The target was a minor tail protein, or possibly one domain of it: MLVRHVAVFDEFGNVHTFGPGDDVPGWARILITNPSVWDRVAESAEDDGPPPRSGKGSGEGPWRAYAAQKGVDVSEADGREEIIALLQAAGVSVE

The starting binder was an antibody Fv: VH: EVQLQESGPSLVKPSQTLSLTCSVTGDSITSGFWNWIRKFPGNKLEYMGYIFYTGNTNYSPSLKSRISITRDTSKNQHYLQLNSVTSEDTATYYCASQRIRNSEGLRYWGQGTTLTVSS VL: DIVMTQSHKFMSTSVGHRVSITCKASQDVSFVVAWYQQKPGQSPKLLIYWADNRATGVPDRFTGSGSGTDFTLTISNVQSEDLADYFCQQGWSNSRTFGGGTKLEIK

Here is the predicted structure of the unmutated complex.
Amino acid sequence: MLVRHVAVFDEFGNVHTFGPGDDVPGWARILITNPSVWDRVAESAEDDGPPPRSGKGSGEGPWRAYAAQKGVDVSEADGREEIIALLQAAGVSVE
Amino acid sequence: EVQLQESGPSLVKPSQTLSLTCSVTGDSITSGFWNWIRKFPGNKLEYMGYIFYTGNTNYSPSLKSRISITRDTSKNQHYLQLNSVTSEDTATYYCASQRIRNSEGLRYWGQGTTLTVSS
Amino acid sequence: DIVMTQSHKFMSTSVGHRVSITCKASQDVSFVVAWYQQKPGQSPKLLIYWADNRATGVPDRFTGSGSGTDFTLTISNVQSEDLADYFCQQGWSNSRTFGGGTKLEIK
Repeated sequence: MLVRHVAVFDEFGNVHTFGPGDDVPGWARILITNPSVWDRVAESAEDDGPPPRSGKGSGEGPWRAYAAQKGVDVSEADGREEIIALLQAAGVSVE
Repeated sequence: EVQLQESGPSLVKPSQTLSLTCSVTGDSITSGFWNWIRKFPGNKLEYMGYIFYTGNTNYSPSLKSRISITRDTSKNQHYLQLNSVTSEDTATYYCASQRIRNSEGLRYWGQGTTLTVSS
Repeated sequence: DIVMTQSHKFMSTSVGHRVSITCKASQDVSFVVAWYQQKPGQSPKLLIYWADNRATGVPDRFTGSGSGTDFTLTISNVQSEDLADYFCQQGWSNSRTFGGGTKLEIK
């Protein structure tokens, strides 16, 4: 669940804040895409390690999915290399 | 890459209407908040208002009798109109965007356009 | 309307030093405060959001703190490129008011 305080804005621009221990309604949950504000989210699948650097499965999409699995916010990254840099800065394996 | 660019006249006479365009590339204005801010010659920033992706608007109380923010989603542009301008409206005008997801603040800014109100 | 007050319009420091810029809200704004940097000839740049979160690409020498009414932007190990105007902004109300700004000069 949340490990820090967050702010979201509804469709009318009104601010809503949530923190640790709060129930986050569905409409707000989908707006809070930074994995670092949640505790460990849904590592229900086996950890297969990072995507490959070349060939099938090496694209930006698989790397974004890997970042989400590891709880690292890469929503601001432009392209695979920036995603990898953010993962490295967060101490997440990229090899 | 998301880019915003303001355009419009650099000089407007008192009592006229100021009209500015913000052109957005690299993202669609059908998400987030699309804002106008101005910086006065004394280096003070004033938040003017926004148009939300739904079309809802909100304006600074000090401007709401004179301001209108609109959009054209097919052109990916939003617009500022300020009526009955005076020399006090001389400023550099910025458009800026705030994302709806991970809504961190005014993340992307245009370069700004300086508008002078003078006879 | 919520007034954001930056009590120092100007501050001067030297490279390698530490400076703190303050911002006081006229009413409780929770943690919904952002800080912006505007270097000469440039557009404002988001530094800090939600009082203490650094925006992507912002050096870790910039830190934010505070909640409620009292907020601080601290720049440690000041660099010559930190010459700029610094503004706080509350996002708690729809007026989203900016502070009056603090110009940081580097000797």

Numbering runs sequentially along each chain. Binder residues carry VH or VL, and all others belong to the target. The structures and binding outcomes were predictions, with no measured affinities behind them.

The site combined strand residues V6, A7, F9, G13, V15 and T17 with helix residue L31 and loop residues T33 and N34. VL F31, VL W50, VL W92 and VH F33 lay against the strands, while CDR-H3 reached the L31 to N34 stretch and E76. Each variant was compared with the parent sequence, the best design up to that point.

VH E104->Y with VL W92->M was inferior by the score. The pair removed a negative charge near target E76 and an indole resting on V15. The modelled complex was too uncertain to show which replacement was responsible.

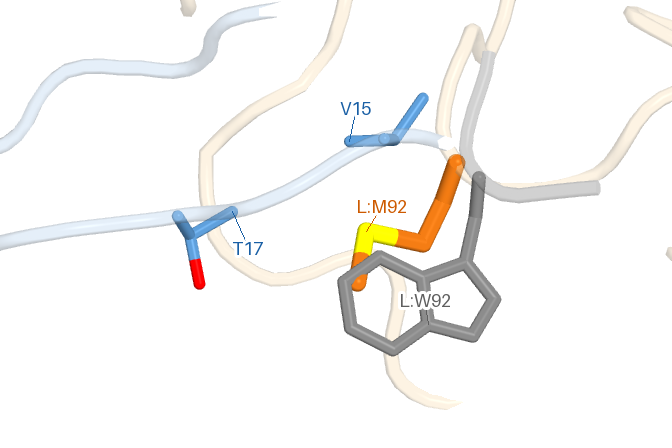
VL W92->M beside target V15 and T17, with the old side chain gray, the new one orange and target residues blue. Throughout, dashed lines are the polar contacts of just the one model drawn; the discussion ignores those that don't recur across predictions.

VH Y50->I with VL F31->H was predicted to bind far more weakly. Isoleucine could not supply the tyrosine's hydrogen bond to the F12 backbone, and histidine was more polar than the ring that had covered H5, V6, A7 and T17. Either could have mattered, but no reliable pose emerged.

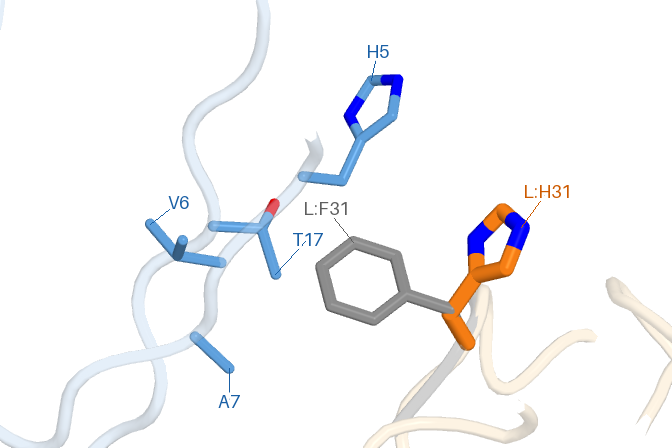
VL F31->H, overlaid on the earlier pose, with target H5, V6, A7 and T17.

Combining VH Y50->H and VH I100->M gave an inferior score. The original residues had bonded to the F12 backbone and touched L31, respectively. Their replacements could not be placed with confidence.

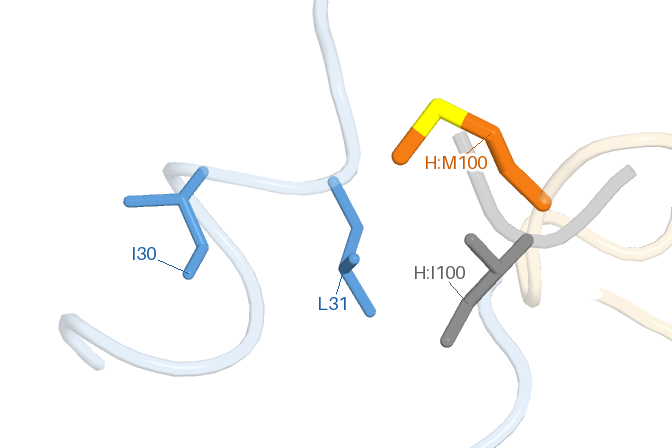
VH I100->M, overlaid on the earlier pose, with target I30 and L31.

Weaker binding was predicted for VH S103->K with VL T56->S. VH S103 had sat against F9, and VL T56 had hydrogen-bonded to E76. A long, charged lysine may have fitted poorly beside F9, although the uncertain pose left this untested.

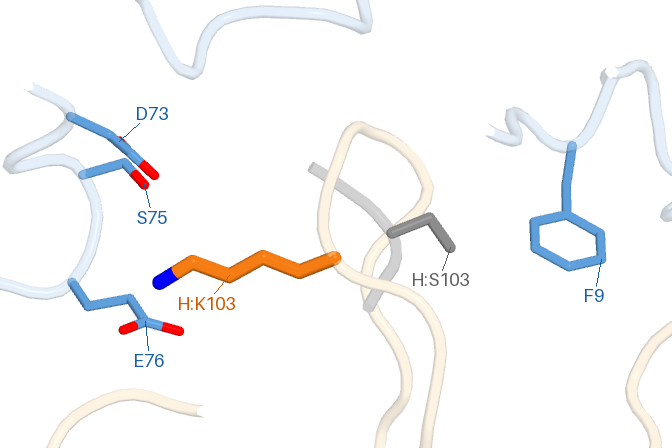
VH S103->K, overlaid on the earlier pose, with target F9, D73, S75 and E76.

VH I100->V with VL F31->N was inferior by the score. Both replacements reduced nonpolar surface, one facing L31 and the other the patch around V6 and A7. Poorer packing was plausible, but there was no dependable model to confirm it.

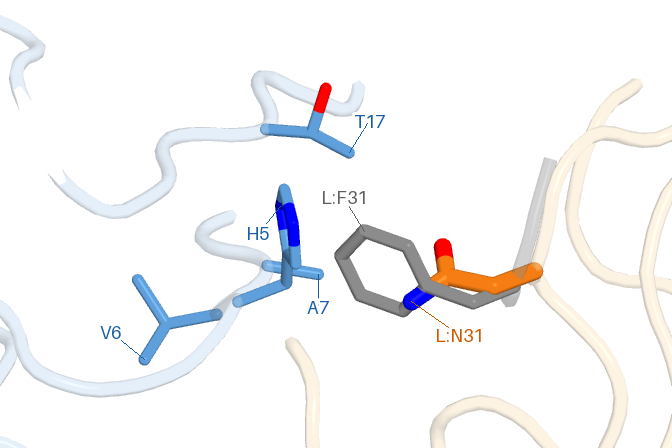
VL F31->N, overlaid on the earlier pose, with target H5, V6, A7 and T17.

VH R107->K left the score about level. The arginine's salt bridge to E76 disappeared, the lysine found no stable partner, and VH R99 stopped packing against E76. These contacts apparently contributed little.

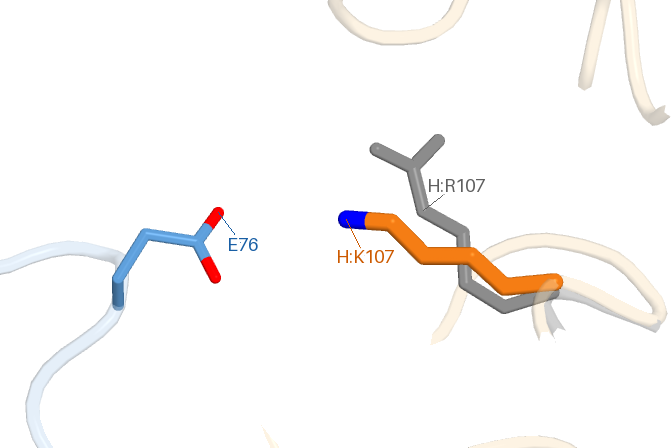
VH R107->K near target E76, with the old binder overlaid on the new pose.

Predicted binding was essentially unchanged by VH T54->L. In CDR-H2, leucine packed against E11 where threonine had only grazed it. Nonpolar contact with a charged loop residue may have offered little, and the replacement was not kept.

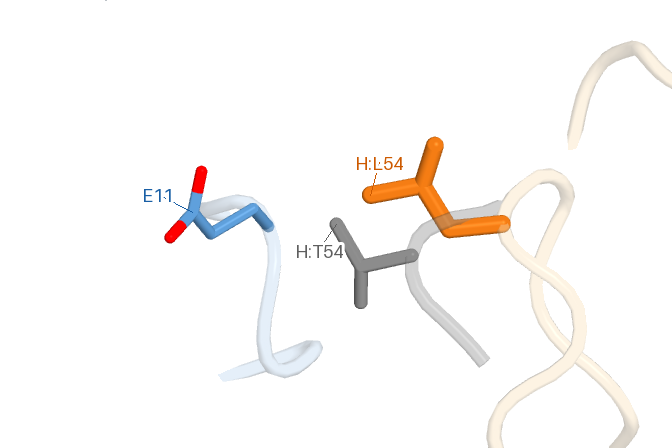
VH T54->L beside target E11.

VH R99->F with VL F31->L was predicted to bind more weakly. It removed a salt-bridge partner of E76 and the aromatic ring over V6 and A7. With no trustworthy pose, the cause stayed unresolved.

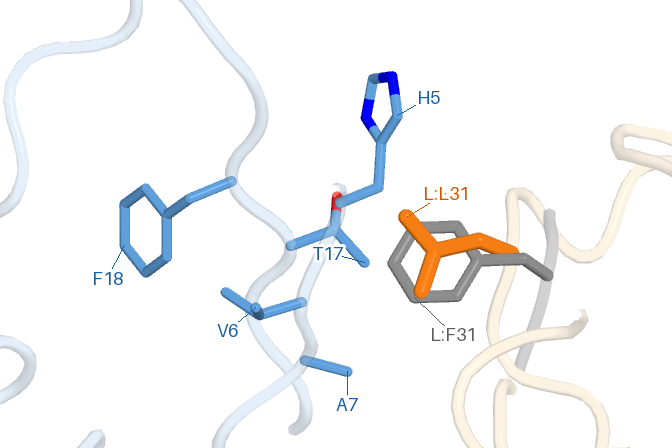
VL F31->L with target H5, V6, A7, T17 and F18.

VH N102->D was superior by the score and became the parent sequence. Aspartate preserved this CDR-H3 position's backbone hydrogen bond with L31 and its bonds to T33 and the backbone of T33 and N34. It lost a bond to S75 and added packing on I32. A carboxylate accepts hydrogen bonds from backbone amides well, which may explain the gain. Elsewhere, VL V32 reached A7, VL W50 exchanged V6 for F9, and VH R107 lost its E76 salt bridge, again suggesting that bridge was dispensable.

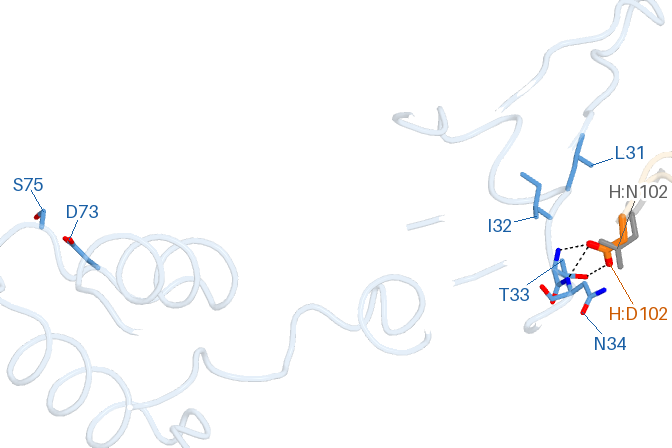
VH N102->D with target L31, I32, T33, N34, D73 and S75.

VH N58->Y with VH I100->M was predicted to bind more tightly, and both were carried forward. Methionine lay against F9, whereas isoleucine had touched L31, and VL D52 gained a salt bridge to R4. VH position 58 made no lasting contact before or after. Flexible methionine suits an aromatic neighbour, but it could not be credited alone, and it had also appeared in the inferior variant with VH Y50->H.

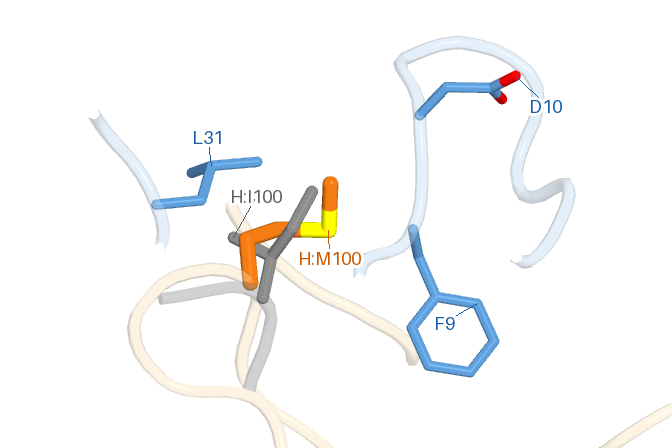
VH I100->M with target F9, D10 and L31.

Pairing VH D102->N with VL N94->Q gave an inferior score. VL position 94 merely brushed the target in either form. Asparagine kept the aspartate's contacts, though VH R101 left T33 and VL W50 left F9. This fitted the idea that charge mattered even when the hydrogen-bond partners stayed the same.

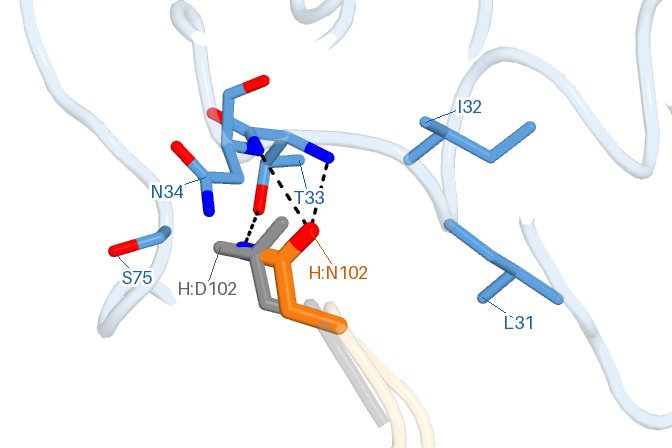
VH D102->N with target L31 to N34 and S75, the old binder overlaid on the new pose.

For VH D102->N with VL D52->S, the prediction was weaker binding. Asparagine again held the loop contacts, but serine lost both the salt bridge and the backbone hydrogen bond to R4, and the binder shifted. Either missing negative charge could have contributed.

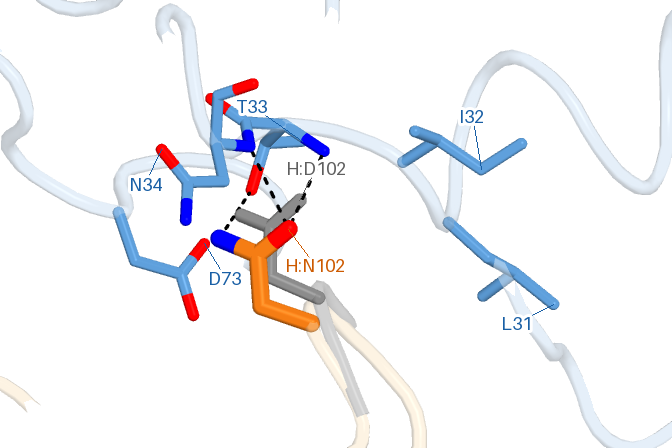
VH D102->N with target L31 to N34 and D73, the old binder overlaid on the new pose.

VH F33->S with VL F31->M was far inferior by the score. Methionine still covered the H5, V6 and T17 patch and also touched A7, but serine gave up the packing on F9 and G13. The bonds from VL D52 and VL N53 to R4 also went. The contacts pointed toward VH position 33 without clearing the other replacement.

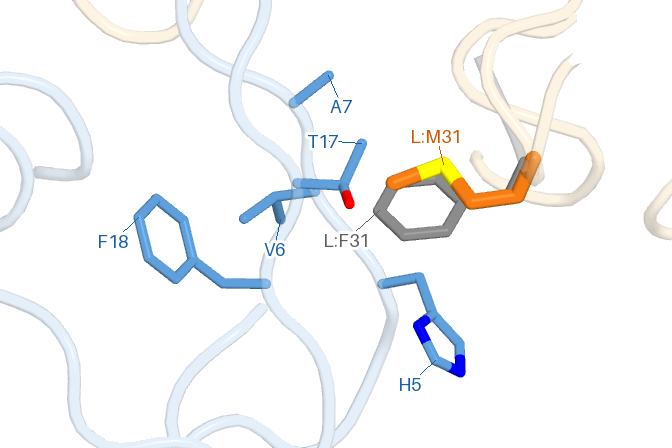
VL F31->M with target H5, V6, A7, T17 and F18, the old binder overlaid on the new pose.

VH F33->G alone was predicted to bind more weakly. Without the CDR-H1 ring, VH Y50 took up contact with G13 and VH F52 with F9, while VL bonds to R4 were lost. The neighbouring aromatics apparently could not make up for it.

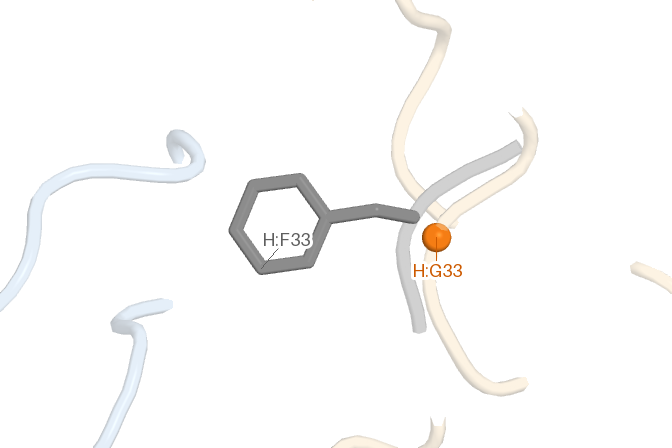
VH F33->G, with the old binder overlaid on the new pose and no target residue near enough to draw.

VL R96->F proved inferior by the score. The new CDR-L3 ring packed against F9, which arginine had only skimmed in the parent sequence. However, VH Q98 and VL W50 lost F9, and VL D52 lost its R4 salt bridge. The ring may have displaced more useful contacts than it made.

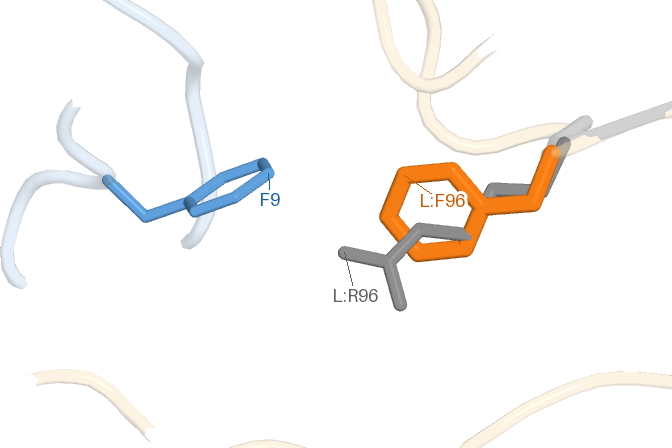
VL R96->F beside target F9, with the old binder overlaid on the new pose.

Tighter binding was predicted for VL N53->D with VL G91->L, which became the parent sequence. In CDR-L2, aspartate turned a hydrogen bond with R4 into a salt bridge. Leucine made only glancing contact with F9, while VL V32 regained A7 and VH S103 left F9. Charge pairing was the more evident explanation, but neither replacement was tested alone.

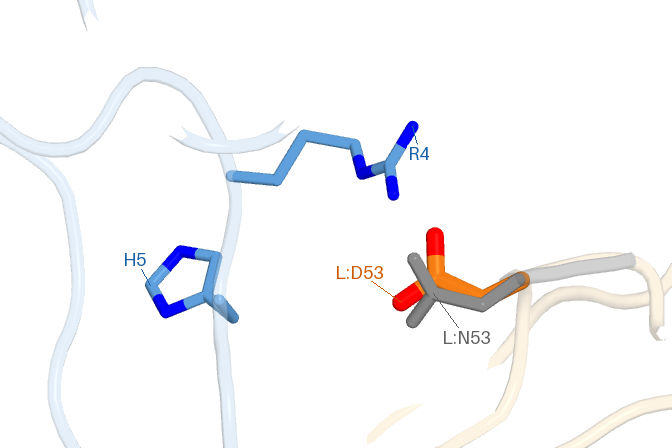
VL N53->D beside target R4 and H5.

VH M100->V with VH R101->I scored about the same and was not kept. Valine gave up F9 and scarcely reached L31, while isoleucine packed on R64 instead of the arginine's partner T33. VH S103 returned to F9, perhaps offsetting the loss.

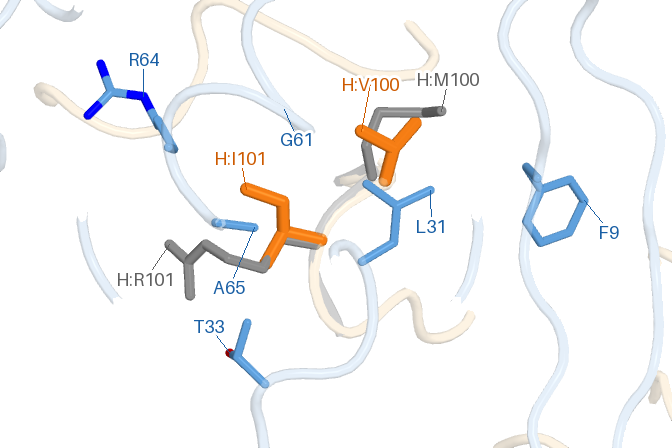
VH M100->V and VH R101->I with target F9, L31, T33 and R64, the old binder overlaid on the new pose.

The best design carried VH N58->Y, VH I100->M, VH N102->D, VL N53->D and VL G91->L. It was far superior to the start by the score, with a confidently modelled interface.

Its sequence was: VH: EVQLQESGPSLVKPSQTLSLTCSVTGDSITSGFWNWIRKFPGNKLEYMGYIFYTGNTYYSPSLKSRISITRDTSKNQHYLQLNSVTSEDTATYYCASQRMRDSEGLRYWGQGTTLTVSS VL: DIVMTQSHKFMSTSVGHRVSITCKASQDVSFVVAWYQQKPGQSPKLLIYWADDRATGVPDRFTGSGSGTDFTLTISNVQSEDLADYFCQQLWSNSRTFGGGTKLEIK

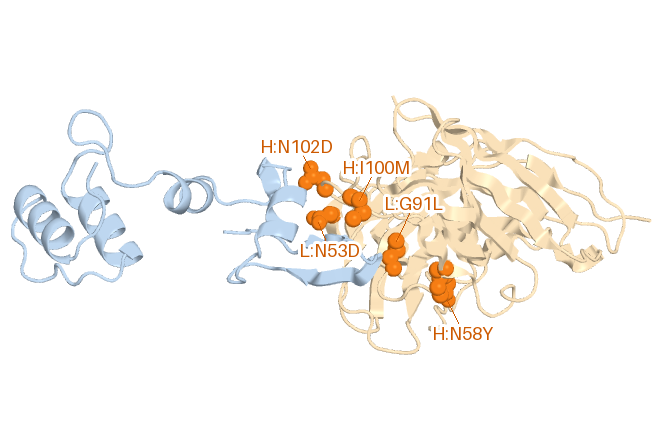
The final complex, with the target pale blue, the binder pale orange and side chains that differ from the start as orange spheres.

Against this target, the predictions favored a nonpolar centre flanked by acidic side chains. The clearest preferences, each shown by a single replacement, were aspartate over asparagine at VH 102 against the T33 and N34 loop, and phenylalanine over glycine at VH 33 against F9 and G13. Paired replacements gave more tentative support to aspartates at VL 52 and VL 53 near R4, and to methionine at VH 100 beside F9, though a variant with valine there scored similarly. VH F52, VL F31, VL V32, VL W50 and VL W92 supplied further aromatic and aliphatic cover over the strands.

The predictions argued against stripping the ring from VH 33 or adding one at VL 96. Every variant that replaced VL F31 was also inferior, although each carried a second change. Preserving the VH R107 salt bridge to E76 or adding nonpolar contact with E11 brought no evident predicted benefit.